The binder covers a patch of β-strands and neighbouring loops on a TNT domain-containing protein from Arsukibacterium sp. MJ3. The binder is a 123-residue nanobody, numbered sequentially along its chain. All structures and effects on binding described here come from computer prediction, not from experiment.

Target sequence, possibly one domain of the protein: MKLGKQTSKRLTRKVDDVVWPPNRGFDGDSVPASLIPGAKIDRFGSPHGTFVSPDGTPFSARSLPASSANKPLNTYVVVKPIQVEAGNAAPWFNQPGGGIQFELPKTVQELVDSGHLK

Starting nanobody: QVQLVESGGGLVQAGGSLRLSCAASGFTISTYNMGWYRQAPGKEREFVAAIDSGAIITYYADSVKGRFTISRDNAKNTVYLQMNSLKPEDTAVYYCAVLRRTRRIFDLQADYWGQGTQVTVSS

Co-folded model of the target and the binder:
């Protein structure tokens, strides 16, 4: 029985082995809080995530991967009260962190669709 | 001269509402986190509510969540506490406080206190 020719197709590993921070990126405890209508928050990149910061938080304080700095910074206004977990970003990705971060109960897009953000 | 002057306290029946005001003078509240605390006779002063300097977030003690609302009007240099569905357990002296800004959002350290306003809730 003849062995077939070896097929040399290079396996492409996904370059997604990012080591994410523990505790959902919070430095220590988070607290339940309420975002106030009229408040401005922002996020680098897509509206399909659940983490936002106060408008204008420095990039280095957010502890995001460096590639996130190349994404648009999108700003949203709170229309209806939103219950969040609030805390400080832990140092990670060679960034100092320490900025305030909010964990939303749903993605930004879902909250826009429900009229809580605009 | 730095002052915090609370007003709006009084006697109210259970289920009633009161609106407390805290007028600041001698400084501008716009860069400070502000809070309300209360002290019942024979008890330690306890946290009630806080609002950040930017009016982005509020947080409340569990005992008042859903019934009390803190707000601020920086143009009037004033903080408010709207108290609804009052209970006899809410009877206390209520103090307005200036909170020290720290690096951590949860580190509530008061630098200044008002004289307080009495709230009495009868059954």
């Amino acid at each position: 029985m003849k062995l077939g020719k070896q097929t040399s197709k290079r396996l492409t590993r996904k370059v997604d082995d990012v080591v994410w921070p523990p505790n959902r990126g919070f430095d220590g405890d988070s607290v339940p809080a309420s975002l106030i209508p009229g408040a401005k928050i922002d996020r680098f990149g897509s509206p399909h995530g659940t983490f936002v910061s106060p408008d204008g938080t420095p990039f280095s304080a957010r502890s995001l991967p460096a590639s996130s700095a190349n994404k648009p910074l999108n700003t949203y206004v709170v229309v209806k009260p939103i219950q969040v977990e609030a805390g400080n970003a832990a140092p990670w990705f060679n960034q100092p962190g320490g900025g305030i971060q909010f964990e939303l109960p749903k993605t930004v897009q879902e909250l826009v669709d429900s009229g809580h953000l605009k | 001269q730095v002052q915090l002057v609370e007003s709006g306290g009084g006697l109210v029946q259970a289920g009633g509402s009161l609106r407390l005001s805290c007028a600041a003078s001698g400084f501008t509240i716009s860069t400070y986190n502000m809070g309300w605390y209360r002290q019942a006779p024979g008890k330690e002063r306890e946290f009630v509510a806080a609002i950040d300097s930017g009016a982005i977030i509020t947080y409340y003690a569990d005992s008042v969540k859903g019934r009390f609302t803190i707000s601020r009007d920086n143009a009037k240099n004033t903080v408010y506490l709207q108290m609804n569905s009052l209970k006899p357990e809410d009877t206390a002296v209520y103090y307005c406080a200036v909170l020290r800004r720290t690096r951590r959002i949860f580190d509530l350290q008061a630098d200044y206190w008002g004289q307080g306003t009495q709230v009495t809730v009868s059954s």

At the start, the binder's CDR2 lies along the target's strand around Ser34 and reaches Phe102, while CDR3 meets target Asp27, Ala86 to Asn88, and Ile100. Each design is built on, and compared with, the best so far, called the incumbent. Changes are always in the binder.

Thr58Leu, in CDR2, gives a poorer predicted binder. Threonine makes a backbone hydrogen bond with target Ser34 and rests against Ile36. With leucine the nanobody cannot be placed reliably, so the cause is uncertain, though a larger side chain may fit badly beside the strand.

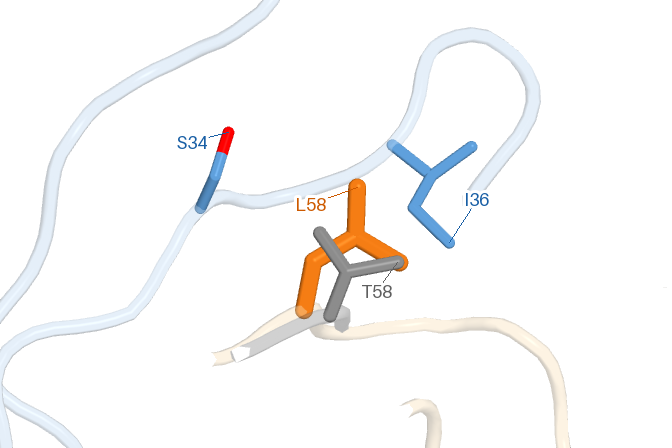
Thr58Leu beside target Ser34 and Ile36, with the old side chain gray, the new one orange and target residues blue. Here and below, any dashes link polar atoms that lie close in one sampled model; some don't hold up in repeat predictions, and the text doesn't count them.

Ile57Phe + Arg103Asn is predicted to be strongly beneficial and becomes the incumbent. In CDR2, Ile57 touches target Ala33, Ser34, Leu35 and Phe102, whereas the phenylalanine lies against Ile100 and Phe102, a greasy pair that plausibly suits a ring. In CDR3, position 103 keeps its backbone hydrogen bond to target Asn88. This design cannot separate the two changes.

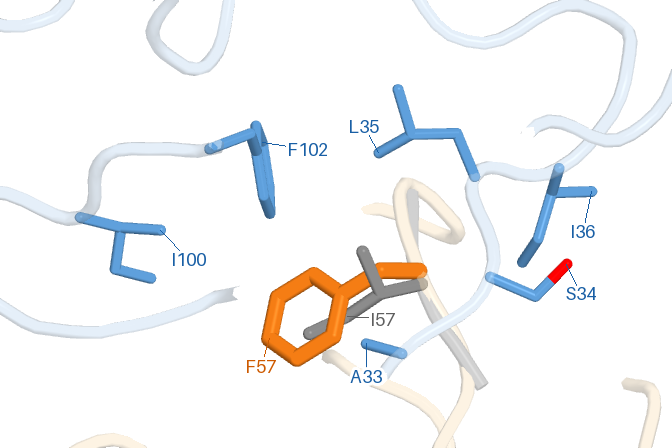
Ile57Phe with target Ala33 to Ile36, Ile100 and Phe102.

Phe57Ile + Asp111Ala is a much poorer predicted binder. Isoleucine returns to its original contacts and gives up target Ile100, while position 111 in CDR3 has no lasting contact either way. Losing the ring is the likelier cause, although an indirect effect of Ala111 remains possible.

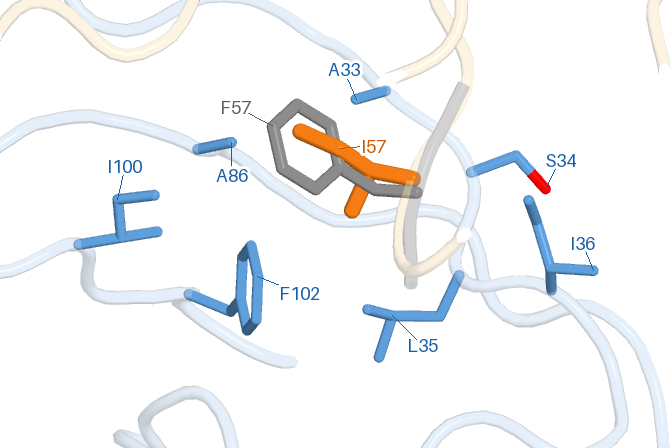
Phe57Ile with target Ala33 to Ile36, Ala86, Ile100 and Phe102.

Phe57Asn is predicted to be strongly deleterious. No dependable binding arrangement emerges. A small polar amide is presumably a poor substitute for a ring against target Ile100 and Phe102.

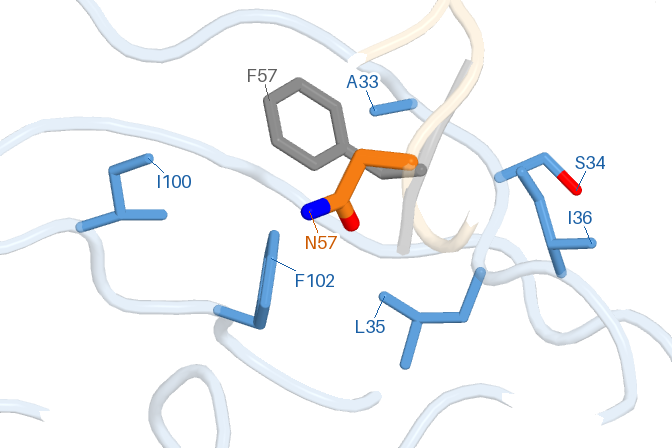
Phe57Asn laid onto the earlier design's pose, near target Leu35, Ile100 and Phe102.

With Ile56Ala + Arg104Asn, the nanobody is a far poorer predicted binder. Ile56 in CDR2 makes a backbone hydrogen bond with target Ile36 and nestles against Ala39, Pro54 and Phe102. Arg104 in CDR3 forms a salt bridge with target Asp27, hydrogen-bonds to its backbone and leans on Asn88. The variant has no trustworthy placement, and either shortened side chain could be responsible.

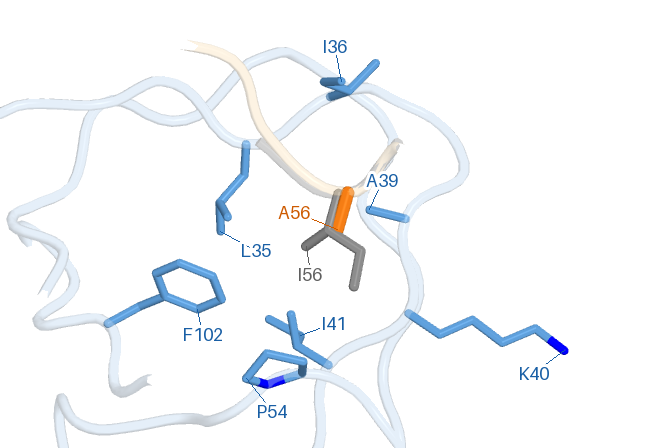
Ile56Ala among target Ile36, Ala39, Pro54 and Phe102.

Arg104Ser on its own is predicted to be deleterious. Both links to target Asp27 disappear, and serine only grazes Asn88. It seems to lack the reach, the charge or both that this acidic loop favors.

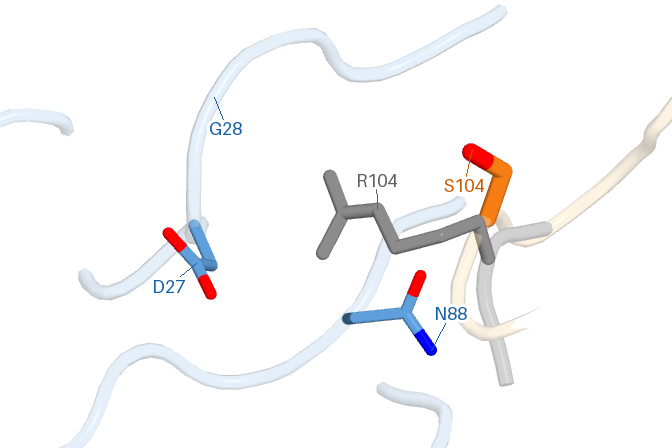
Arg104Ser with target Asp27, Gly28 and Asn88.

Ile56Val + Phe57Ala makes a poorer predicted binder. Valine keeps the backbone bond but no longer reaches target Pro54, and alanine keeps Phe102 but not Ile100. CDR3 adjusts too: Arg104 loses its salt bridge and gains a hydrogen bond to the backbone of target Asp29, and Ile105 picks up target Phe102. These new contacts apparently do not repay the lost hydrophobic bulk.

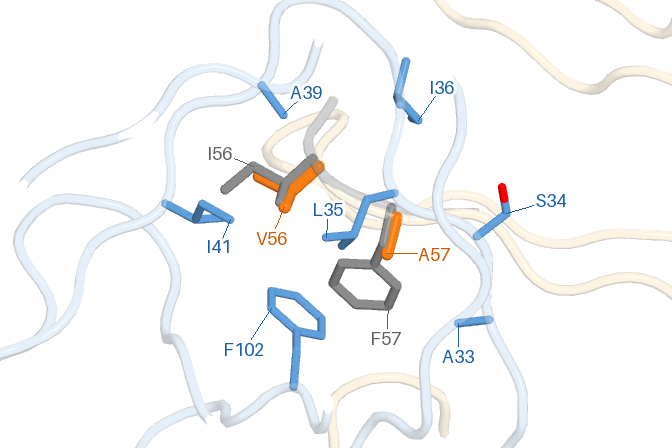
Ile56Val + Phe57Ala with target Leu35, Ile36, Ala39 and Phe102.

Ile56Asn + Arg104Ser is predicted to be highly deleterious. Asparagine retains the backbone bond and target Ala39 but loses Pro54 and Phe102, and Ser104 again misses Asp27. The drop is larger than for Arg104Ser alone, suggesting that position 56 needs a nonpolar side chain as well as its backbone bond.

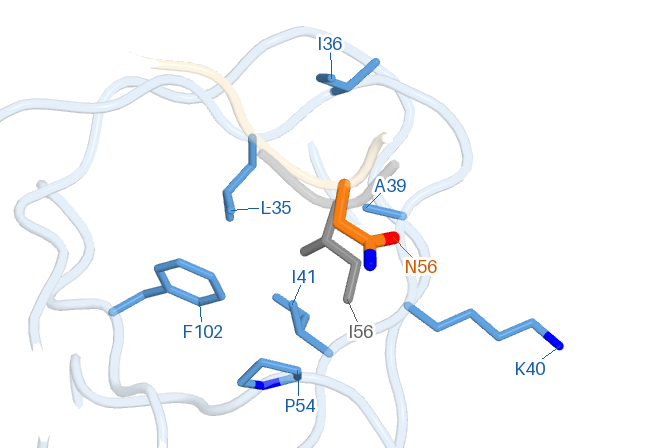
Ile56Asn among target Ile36, Ala39, Pro54 and Phe102.

Tyr59Ile, in CDR2, yields a better predicted binder and takes over as incumbent. Tyrosine covers target Val31 and Pro32, while isoleucine touches only Val31, and the binder's Ile105 slips off target Ile100. A compact aliphatic group may suit the valine, but the contacts do not explain the gain.

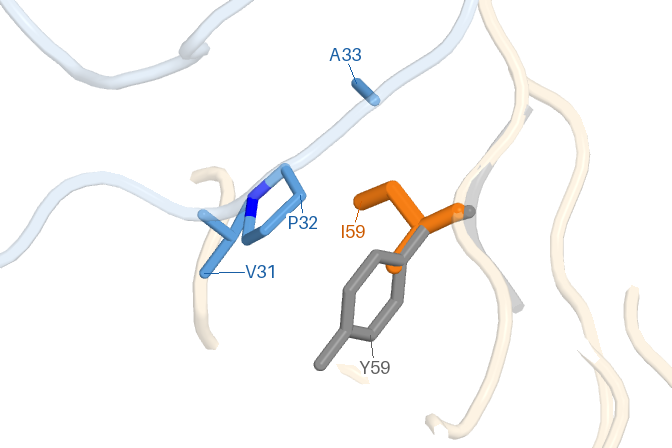
Tyr59Ile beside target Val31, Pro32 and Ala33.

Ile56Glu + Ile59Arg is predicted to be severely deleterious. The model settles on no convincing complex. Both changes put charge where isoleucine met nonpolar surface, at target Ala39, Pro54 and Phe102 for position 56 and Val31 for position 59. Burying either charge could be costly.

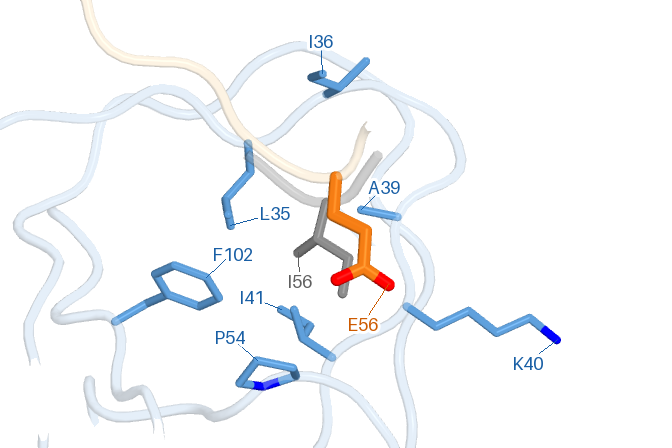
Ile56Glu among target Ile36, Ala39, Pro54 and Phe102.

Phe57Val + Thr58Ile leaves a much poorer predicted binder. Valine trades target Ile100 for Leu35 and keeps Phe102. Ile58 preserves the backbone pairing with target Ser34 but, having no hydroxyl, loses threonine's additional hydrogen bond to that backbone. In CDR3, Ile105 regains target Ile100 and Phe106 leaves target Ser30. The missing ring and the missing hydroxyl may both contribute.

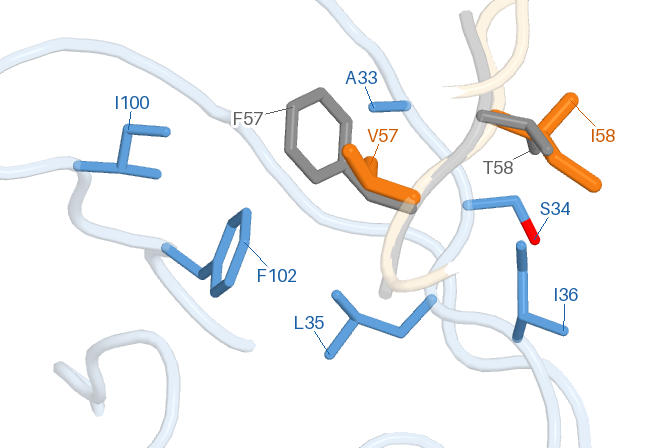
Phe57Val + Thr58Ile with target Ser34, Leu35, Ile36, Ile100 and Phe102.

Ile59Gln + Ile105Met is predicted to be deleterious. Glutamine merely brushes target Val31 to Ala33, where isoleucine sat firmly on Val31. Methionine keeps the backbone bond to target Asn88 and the contact with Gly87, but exchanges Ala86 for Ile100. The looser fit at 59 is a plausible cause, though the methionine cannot be ruled out.

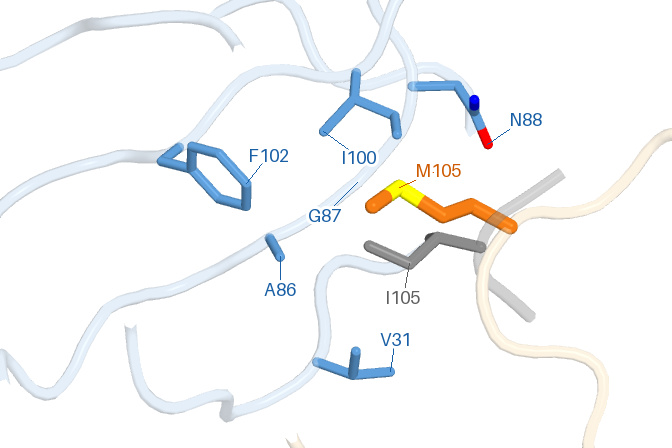
Ile105Met with target Ala86, Gly87, Asn88 and Ile100.

Phe57Tyr + Phe106Ser produces a better predicted binder, which becomes the incumbent. Tyrosine keeps a ring on target Phe102, and target Ile100 passes from position 57 to the binder's Ile105. Phe106 lay across target Asp29, Ser30 and Val31, whereas serine scarcely reaches Val31. That packing seems dispensable, but neither change can be credited alone.

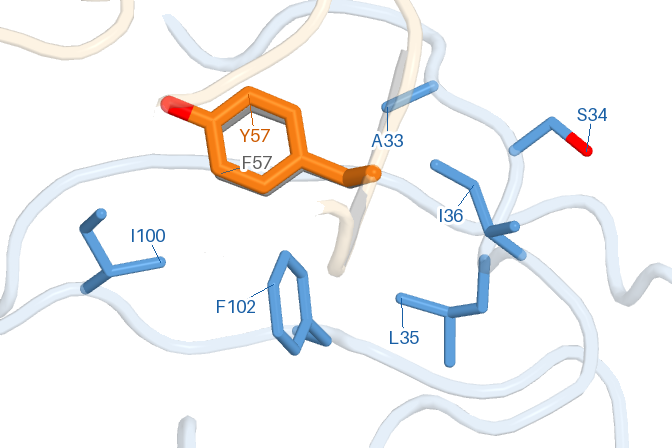
Phe57Tyr near target Leu35, Ile100 and Phe102.

Arg104Lys is predicted to be neutral, and the incumbent stays. Lysine loses both links to target Asp27 and only skims Asn88, much as serine did. The contacts therefore do not explain why it is tolerated. A long, positively charged side chain near the acidic loop may matter more than a particular salt bridge.

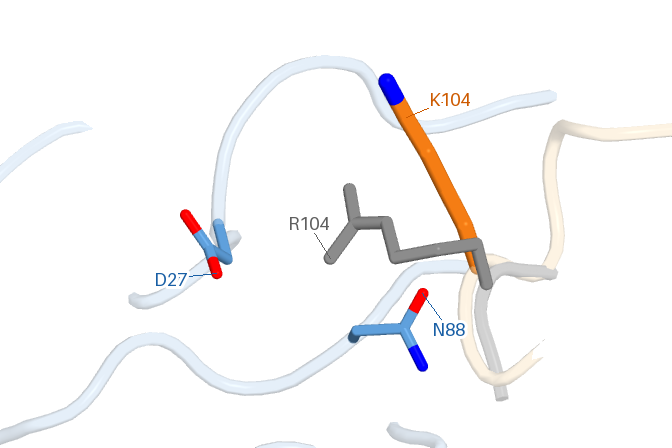
Arg104Lys with target Asp27 and Asn88.

Asn103Ser + Ser106Phe results in a poorer predicted binder. Ser103 keeps the backbone bond to target Asn88, and Phe106 recovers target Asp29, Ser30 and Val31, but Arg104 comes away from Asn88. This fits a preference for a small residue at 106, although the change at 103 could equally be at fault.

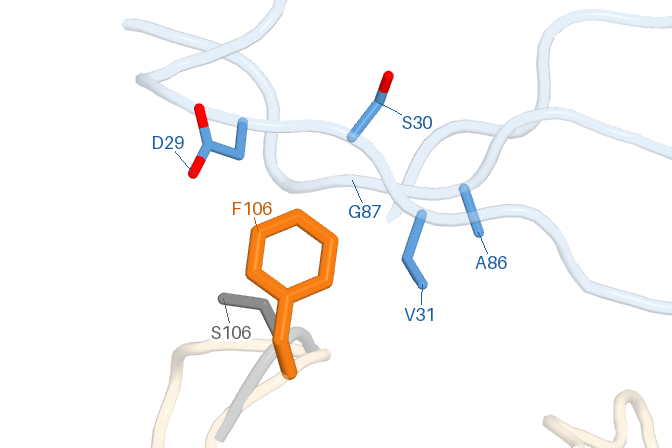
Ser106Phe beside target Asp29, Ser30 and Val31.

Tyr57Ile is predicted to be deleterious. Isoleucine again spreads over target Ala33, Ser34, Leu35 and Phe102, and the binder's Thr58 loses its extra hydrogen bond to Ser34. This single change shows that tyrosine is favored despite touching fewer residues, perhaps because a ring suits Phe102 and leaves its neighbour well aligned.

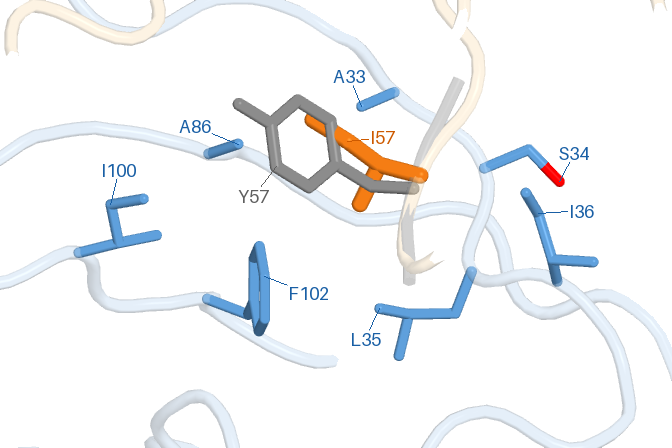
Tyr57Ile with target Ala33 to Ile36, Ile100 and Phe102.

The best design overall carries Ile57Tyr + Tyr59Ile + Arg103Asn + Phe106Ser. It is a far better predicted binder than the starting nanobody, and its interface is modelled with confidence.

Final sequence: QVQLVESGGGLVQAGGSLRLSCAASGFTISTYNMGWYRQAPGKEREFVAAIDSGAIYTIYADSVKGRFTISRDNAKNTVYLQMNSLKPEDTAVYYCAVLRRTNRISDLQADYWGQGTQVTVSS

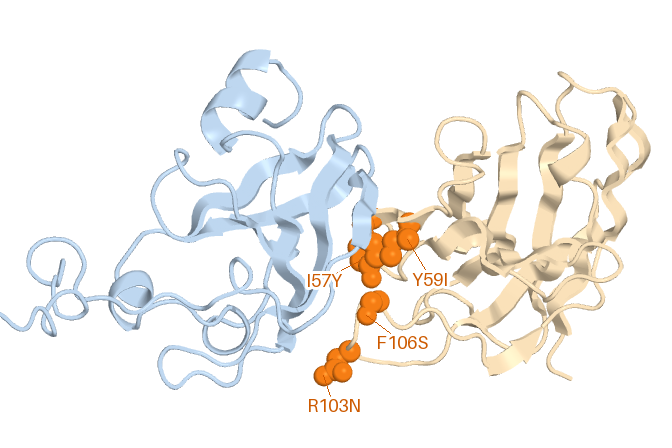
The whole final complex, with the target pale blue, the binder pale orange and side chains that differ from the start as orange spheres.

The predictions favor a CDR2 that pairs its backbone with target Ser34 and Ile36 and covers the nonpolar surface alongside. That means isoleucine at binder position 56 against target Ala39, Pro54 and Phe102, an aromatic ring at 57 against Phe102, threonine at 58 to hydrogen-bond with Ser34, and isoleucine at 59 on Val31. The binder's Ile51 also rests on target Ile36, but is never varied.

In CDR3, they favor backbone hydrogen bonds from positions 103 and 105 to target Asn88, arginine or lysine at 104 near Asp27, and isoleucine at 105 over Ala86, Gly87 and Ile100. Asn103 and Ser106 belong to the best design, though neither is tested alone. The changes to avoid, some seen only in pairs, are smaller or polar residues at 56, non-aromatic ones at 57, larger aliphatic ones at 58, glutamine or arginine at 59, and short uncharged ones at 104. Touching more of this target does not in itself make a better predicted binder.